Substitutions in a minibinder against an SMP-30/Gluconolactonase/LRE-like protein

The target is an SMP-30/Gluconolactonase/LRE-like region domain-containing protein from leotiomyceta, possibly a single domain of it.

Target sequence: MKTYTVSEPFLDVRCELAEGLYWEASEGENHLRFVDIVKQDVYRVDLARGPEALTKRSLDTSISVTADIADSKDAFIFGGKRGIGIASKLESEKYHRYVKGFWEGDDDADAKYHSMRANDGAVDSQGRFWVGVVNDPLVTEFAPVGALFRYDLDGSLHRVLDSVTIPNGLSWSLDDRTMYFTDSPTRCIYAFDFAAESGTVSNRRVFFQVPEGEGVPDGHAQDILGNLWVALWGGWKVVGISPTGEVFAEIKLPIRCPTVTGEDLYVGSEADPELHKYPDSARYQGAIFRCPIGIRGRKPNLARVKVNMP

Starting binder: SEISKLGLTFEQKRRLLFFRMKEYAVLQYEAANATGENAEEAERKYERARELFRELLAEYRAENAARQ

Computed backbone of the complex, before any changes:
């Protein structure tokens, strides 16, 4: 098993809840985008220019996960507090708007819009945007009432899974026949059979279970060999897991609560509330780390959605 | 309460609330699924975490409301 150790941050950002790390890898771009869900900020950094090129935009809504759009280089799609939305990438024209609510038509929609929000997500090979929805910790406690939604090319929104507590990492195998999906409190990454043409899943099984005492799986990224690089929240590390479910690598971190994305593995962090026990965590709190693992990351799929730009 | 003895700022309470909430969700799942000789301990851990979380949540909500 190969062990990496990362001791210095790439970006010294003081996020409260840094999430939704996204690699903008389209032709002519090489940026890292991420959000602070609590502060309602979106960050972007040109990776060729480095930390001094970091920009921030403040919004009036929380955004948890984002993806680039196949037919537009000027906007991105997001999962946020209320549903699916579109936001500008342009510095010269700043806008955002929701295009589909998670709870449209539900009898208790107002309560759900108040109590819930997006968490993690990803775009599948056909350009559908999948978003996990969780009880918003600013409002209420986590409970197994969340869901995994799929936003299709025709603008329809489908609830694919229910009874999820903290939906997190989501990806598809290289052969596109398996969907990997994390519900963090179960300590499991699940695998499903995936029918790419229809966007349907079946045959849920445990792909990997994090050993007790090693944290819980949060987000993950894939490399071009199909390995999953999984952040272990509360476990001080990211683990590399082969397509057969075997741990072959670990990245030891000076932070307790990592998140991950990107071509060169970028690891985010959230604020550590127990600084009296872990005073060194104050130095790294909310930072972004980089680990060159020697294997290129998979480029994210682009969302294929109809966008009526303002 | 034990939480108020820490002298936390509003932001520190919010961070602790998020951390405790995730711990609580893990322990809740483990208590619901524990079998045999581990079931009693899992339930005890869950109930203690629930108590601490709810105390913190009550303090956070009260302070948040006062700031409105």
């Amino acid at each position: 098993m190969k062990t990496y150790t990362v001791s210095e941050p790439f970006l010294d950002v003081r996020c409260e809840l840094a999430e939704g790390l996204y690699w903008e890898a389209s032709e002519g771009e090489n940026h890292l985008r991420f959000v602070d869900i609590v502060k309602q900020d979106v960050y972007r950094v040109d990776l060729a220019r480095g930390p001094e090129a970091l920009t921030k935009r403040s919004l009036d809504t929380s955004i948890s996960v984002t993806a680039d759009i196949a037919d537009s280089k000027d906007a991105f799609i997001f999962g946020g507090k209320r549903g699916i939305g579109i936001a500008s990438k342009l510095e010269s024209e700043k806008y955002h708007r929701y295009v589909k609510g998670f709870w449209e038509g539900d009898d208790d929609a107002d309560a759900k819009y108040h109590s819930m929000r997006a968490n993690d997500g990803a775009v599948d090979s056909q350009g559908r945007f999948w978003v996990g929805v969780v009880n918003d910790p600013l409002v209420t406690e986590f409970a197994p009432v969340g869901a995994l939604f799929r936003y299709d090319l025709d603008g329809s929104l489908h609830r694919v899974l229910d009874s999820v507590t903290i939906p997190n990492g989501l990806s598809w195998s290289l052969d596109d026949r398996t969907m990997y999906f994390t519900d963090s409190p179960t300590r499991c990454i699940y695998a499903f059979d995936f029918a790419a043409e229809s966007g349907t899943v079946s045959n849920r099984r445990v792909f990997f279970q994090v050993p007790e005492g090693e944290g819980v799986p949060d987000g993950h990224a894939q490399d071009i060999l199909g390995n999953l690089w999984v952040a272990l929240w509360g476990g001080w590390k990211v683990v590399g897991i082969s397509p057969t479910g075997e741990v072959f690598a670990e990245i030891k971190l000076p932070i307790r609560c990592p998140t991950v994305t990107g071509e060169d593995l970028y690891v985010g962090s959230e604020a550590d509330p127990e600084l009296h026990k872990y005073p060194d965590s104050a130095r790294y709190q909310g930072a972004i780390f980089r680990c060159p693992i020697g294997i290129r990351g998979r480029k994210p799929n682009l969302a294929r959605v109809k966008v009526n730009m303002p | 309460s034990e939480i108020s003895k820490l002298g936390l700022t509003f932001e520190q309470k919010r961070r602790l609330l998020f951390f405790r909430m995730k711990e609580y969700a893990v322990l809740q799942y483990e208590a619901a699924n524990a079998t045999g000789e581990n079931a009693e301990e899992a339930e005890r851990k869950y109930e203690r975490a629930r108590e601490l979380f709810r105390e913190l949540l009550a303090e956070y909500r009260a302070e948040n409301a006062a700031r409105q």

All structures and outcomes here are computed predictions, and none has been tested experimentally.

1. Binder Glu30, in helix 2, forms a salt bridge with target Arg187 and lies near the like-charged Glu212. Does E30Y give better affinity than the starting design, our first incumbent? No, predicted affinity is far poorer. The mutant cannot be placed reliably on the target, so the contacts of Tyr30 are unknown. Tyrosine removes a charge and adds bulk, and either could be responsible.

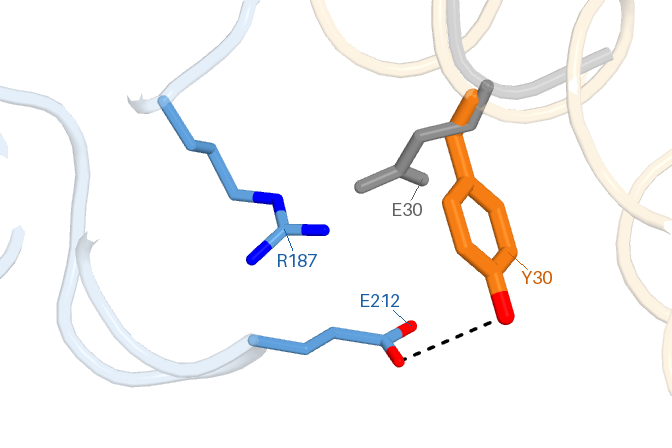
E30Y beside target Arg187 and Glu212, with the old side chain gray, the new one orange and target residues blue. In every panel, a dashed line is a polar contact in that particular model; some don't hold up in repeat predictions, and the text doesn't count them.

2. Binder Arg54, in helix 3, forms a salt bridge with target Glu141. How does R54H fare against the incumbent? It is predicted to fare about equally and is not kept. The shorter, mostly neutral histidine only grazes Glu141, which suggests that this charge pair is dispensable.

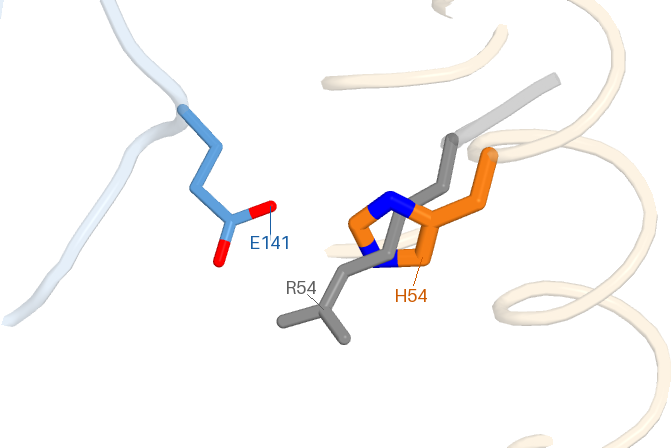
R54H with target Glu141.

3. Binder Arg15, in helix 2, rests against target Glu16 and Ala271. Could R15V weaken the interaction? Unlikely; it is predicted to strengthen it greatly, and the mutant becomes the incumbent. Val15 touches target Glu16 and Pro273. Elsewhere, binder Leu17 gains contact with target Pro137 and Leu138, and binder Leu6 with target His276, while binder Met21 leaves Glu141. A compact nonpolar side chain probably suits the proline ring better than a long charged one, letting the helix settle more closely.

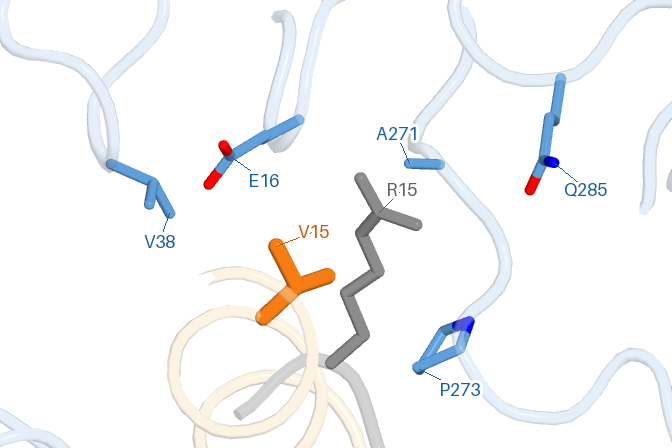
R15V with target Glu16, Val38, Ala271, Pro273 and Gln285.

4. Binder Phe18, in helix 2, sits among target Leu17, Ile37, Val38, Arg117, Pro137 and Leu138. What impact does F18Y have on binding? Negligible, the prediction suggests, so Phe18 stays. Tyrosine keeps the same neighbors, and this largely hydrophobic pocket seems to accept either ring without rewarding the hydroxyl. The salt bridge from binder Glu30 to target Arg187 also disappears, so its loss alone probably does not explain the first mutant.

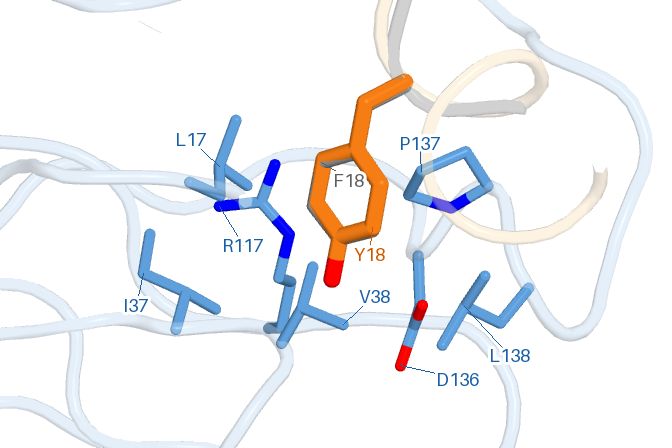
F18Y among target Leu17, Ile37, Val38, Arg117, Pro137 and Leu138.

5. Binder Lys22, in helix 2, lies against target Trp233 and forms salt bridges with Asp218 and Glu270. Does K22Q improve on the incumbent's affinity? No, predicted affinity is about equal, and lysine is retained. Gln22 gives up the salt bridges but touches target Val216 and Trp233, and the binder's Glu30 bridge lapses again. Charges tucked into an interface must shed water, a cost that may cancel much of what their pairing earns.

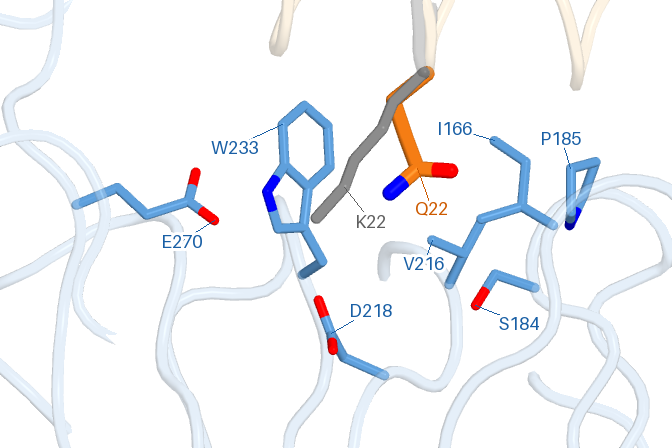
K22Q with target Val216, Asp218, Trp233 and Glu270.

6. Binder Leu57, in helix 3, covers the target loop residues Leu138, Val139 and Thr140. How does L57F compare with the incumbent? It fares about equally in the model and is set aside. Phe57 keeps Val139 and Thr140 but loses Leu138, whose backbone now accepts a hydrogen bond from binder Arg61. Binder Gln28 loses target Phe142, and binder Glu30 its salt bridge. The larger ring appears to trade contacts without improving the fit.

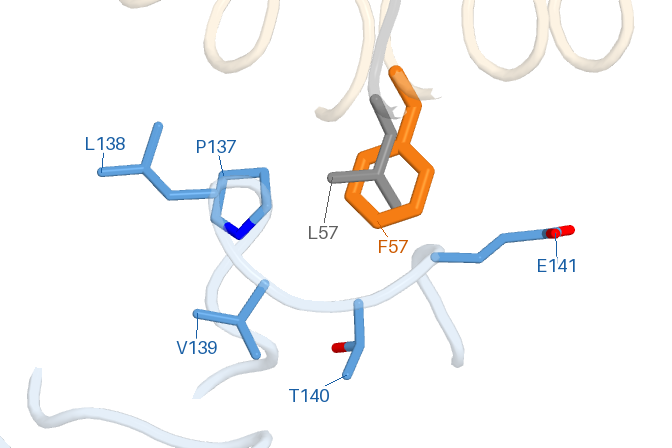
L57F against the target loop from Pro137 to Glu141.

7. Binder Leu17, in helix 2, touches target Pro137 and Leu138. Could L17V weaken the interaction? Unlikely; predicted binding stays similar, and the incumbent stands. Valine reaches the same partners. Among other shifts, binder Val15 gains target Ala271 and binder Arg50 pairs with target Glu141, while binder Tyr24, Gln28 and Leu57 each lose contact with part of the target's Val139 to Phe142 stretch. These changes plausibly offset one another.

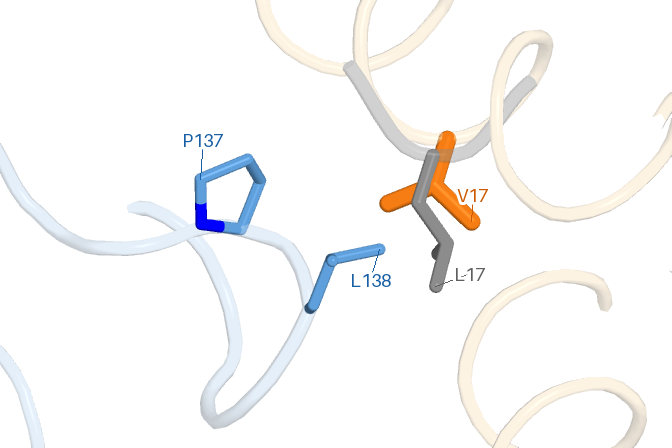
L17V with target Pro137 and Leu138.

8. Binder Arg20, in helix 2, has no lasting contact with the target. How would you describe the impact of R20W on binding? Positive, according to the prediction, and this mutant is the new incumbent. Trp20 makes no lasting contact either. However, binder Glu23 now meets target Trp233 and forms a salt bridge with Arg256, and binder Arg50 pairs with target Glu141. Binder Leu6 and Leu16 lose target His276 and Glu274, respectively. The benefit is presumably indirect, perhaps through a shift in how the helices sit.

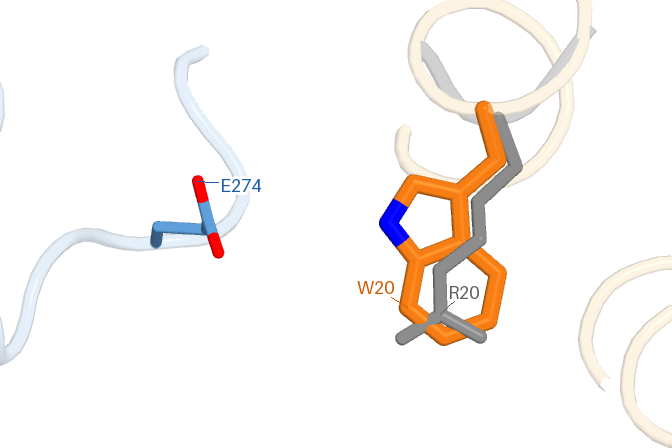
R20W with target Glu274.

9. With Trp20 in place, binder Leu17 still touches target Pro137 and Leu138. Does L17V give better affinity than this incumbent has? No, the computed affinity is far poorer, so leucine remains. Val17 keeps both partners and binder Met21 gains target Glu141, but binder Phe18 loses target Ile37 and Arg117, and binder Tyr24 loses target Phe142. In the arrangement that comes with Trp20, leucine may be needed to keep the neighboring ring seated. A substitution tolerated in one background can be costly in another.

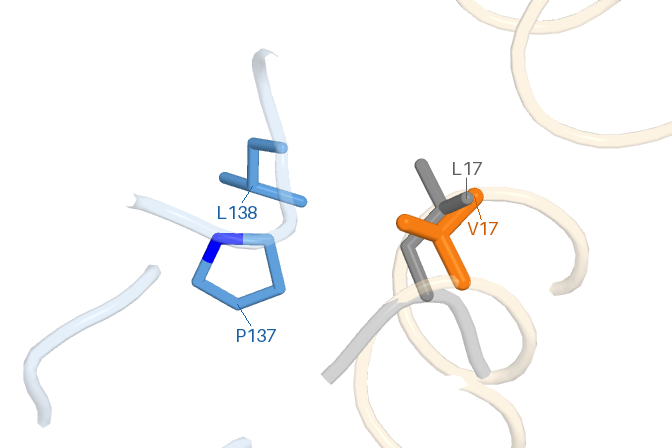
L17V in the Trp20 background, with target Pro137 and Leu138.

10. Binder Met21, in helix 2, lies against target Asn135, Pro137 and Phe142. How does M21Q fare against the incumbent? It is predicted to fare better and takes over as the incumbent. Gln21 keeps Pro137 and Phe142 and adds a hydrogen bond to the backbone of Asn135, although binder Arg14 loses target Leu138. Glutamine is about as long as methionine, so it probably fills the same space while its amide satisfies a polar backbone group.

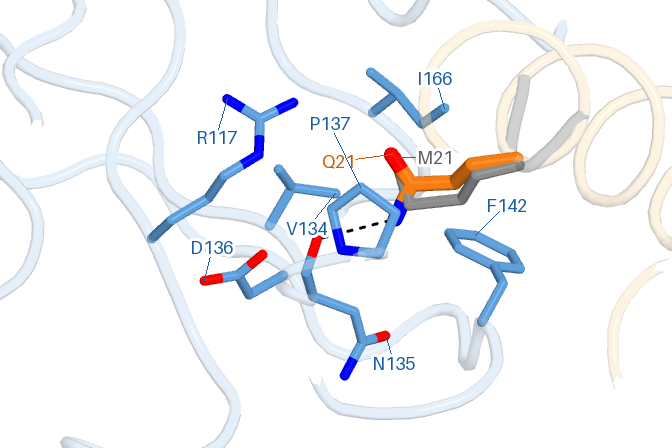
M21Q with target Asn135, Pro137, Phe142 and Ile166.

11. Binder Arg54 lies along target Glu141 and forms a salt bridge with it. Could R54P weaken the interaction? Yes, it is predicted to weaken it severely and is discarded. Pro54 scarcely reaches Glu141. Binder Leu17 loses target Pro137 and binder Phe18 loses target Ile37 and Arg117, despite some gains at binder Arg14 and Val15. Histidine gave up the same salt bridge without penalty in the starting design, so the likelier cause is proline itself, which lacks a backbone NH and may distort helix 3.

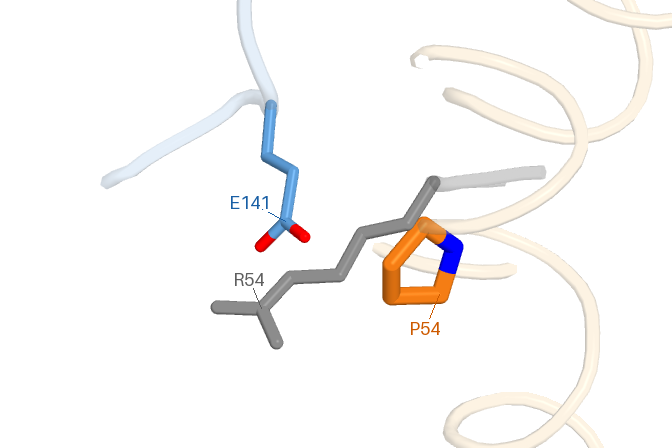
R54P with target Glu141.

12. Binder Arg61, in helix 3, only brushes target His114, Leu138 and Val139. What is the impact of R61K on binding? Most likely negligible, by the prediction, and arginine stays. Lys61 touches Val139 and hydrogen-bonds to its backbone. At the edge of the interface, such a bond probably competes with water and earns little.

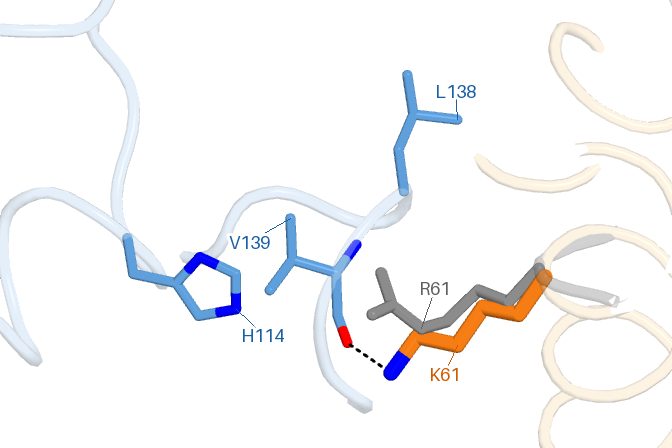
R61K with target His114, Leu138 and Val139.

13. In the incumbent, binder Lys22 touches target Ile166 and Trp233 and pairs with Asp218. Does K22Q give better affinity in this setting? No, modelled affinity is about equal, so Lys22 is kept. Glutamine again lies against target Val216 and Trp233. Agreement across both backgrounds suggests that the positive charge is optional here.

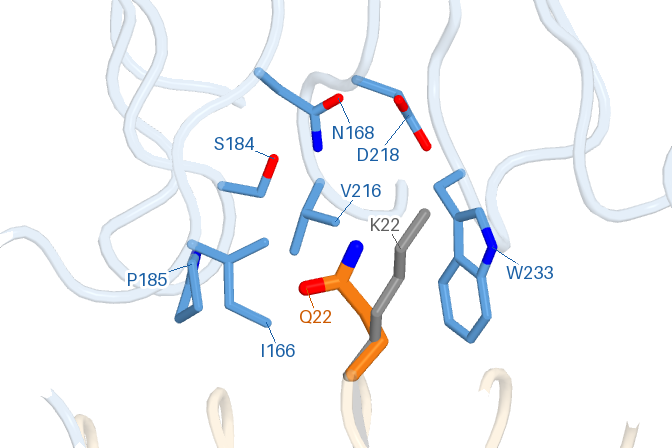
K22Q with target Ile166, Val216, Asp218 and Trp233.

14. Binder Gln28, in helix 2, rests on target Phe142. How does Q28T compare with the incumbent? It is expected to fare about equally and is not adopted. Thr28 still touches Phe142, so a shorter side chain seems sufficient. The salt bridge between binder Arg50 and target Glu141 is lost at no evident cost.

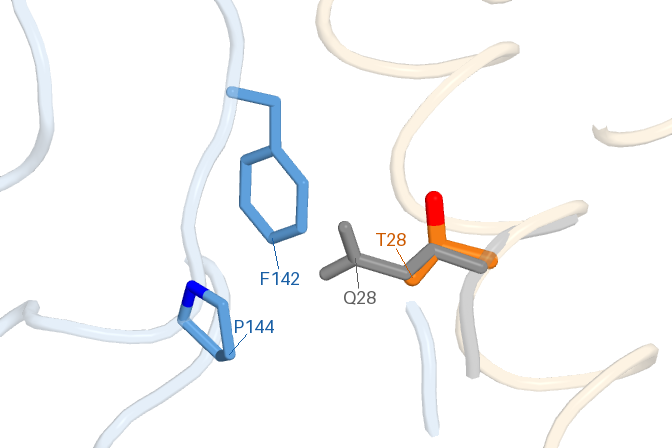
Q28T with target Phe142 and Pro144.

15. Binder Glu43, in helix 3, has no persistent partner on the target. Could E43Q weaken the interaction? Unlikely; predicted binding stays similar, and the incumbent is unchanged. Gln43 also stays clear of the target, which probably explains why removing the charge matters so little.

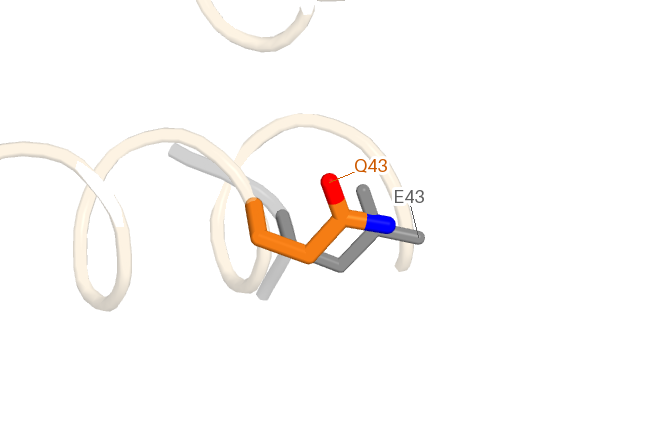
E43Q, with no target residue near enough to be drawn.

The best design overall carries R15V+R20W+M21Q. It is predicted to bind far better than the starting design, and its interface is modelled with confidence.

Final binder: SEISKLGLTFEQKRVLLFFWQKEYAVLQYEAANATGENAEEAERKYERARELFRELLAEYRAENAARQ

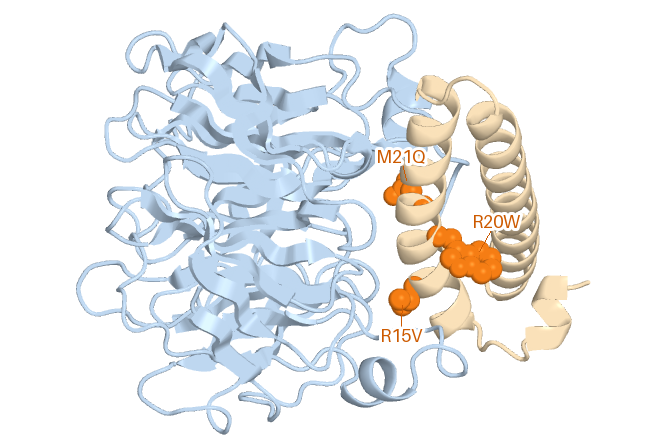
The final complex, with the target pale blue, the binder pale orange and the side chains that differ from the start as orange spheres.

The predictions favor an interface carried mainly by binder helix 2. They prefer a compact nonpolar residue at position 15 against target Pro273, leucine at 17 against target Pro137 and Leu138, and an aromatic ring at 18 in the pocket by target Ile37 and Val38. Glutamine at 21 offers an amide to the backbone of target Asn135, and tryptophan at 20 seems to help indirectly. Binder Phe19, near target Trp233 and Pro273, and binder Tyr24, Ala25 and Tyr29, along target Glu141, Phe142 and Pro185, also line the interface but were not varied.

Helix 3 covers the target loop from Leu138 to Glu141, with either leucine or phenylalanine acceptable at 57. The salt bridges from binder positions 22 and 54 appear optional, and positions 28, 43 and 61 tolerate the modest changes tried. The predictions argue against tyrosine at 30, proline at 54, and valine at 17 once Trp20 is present.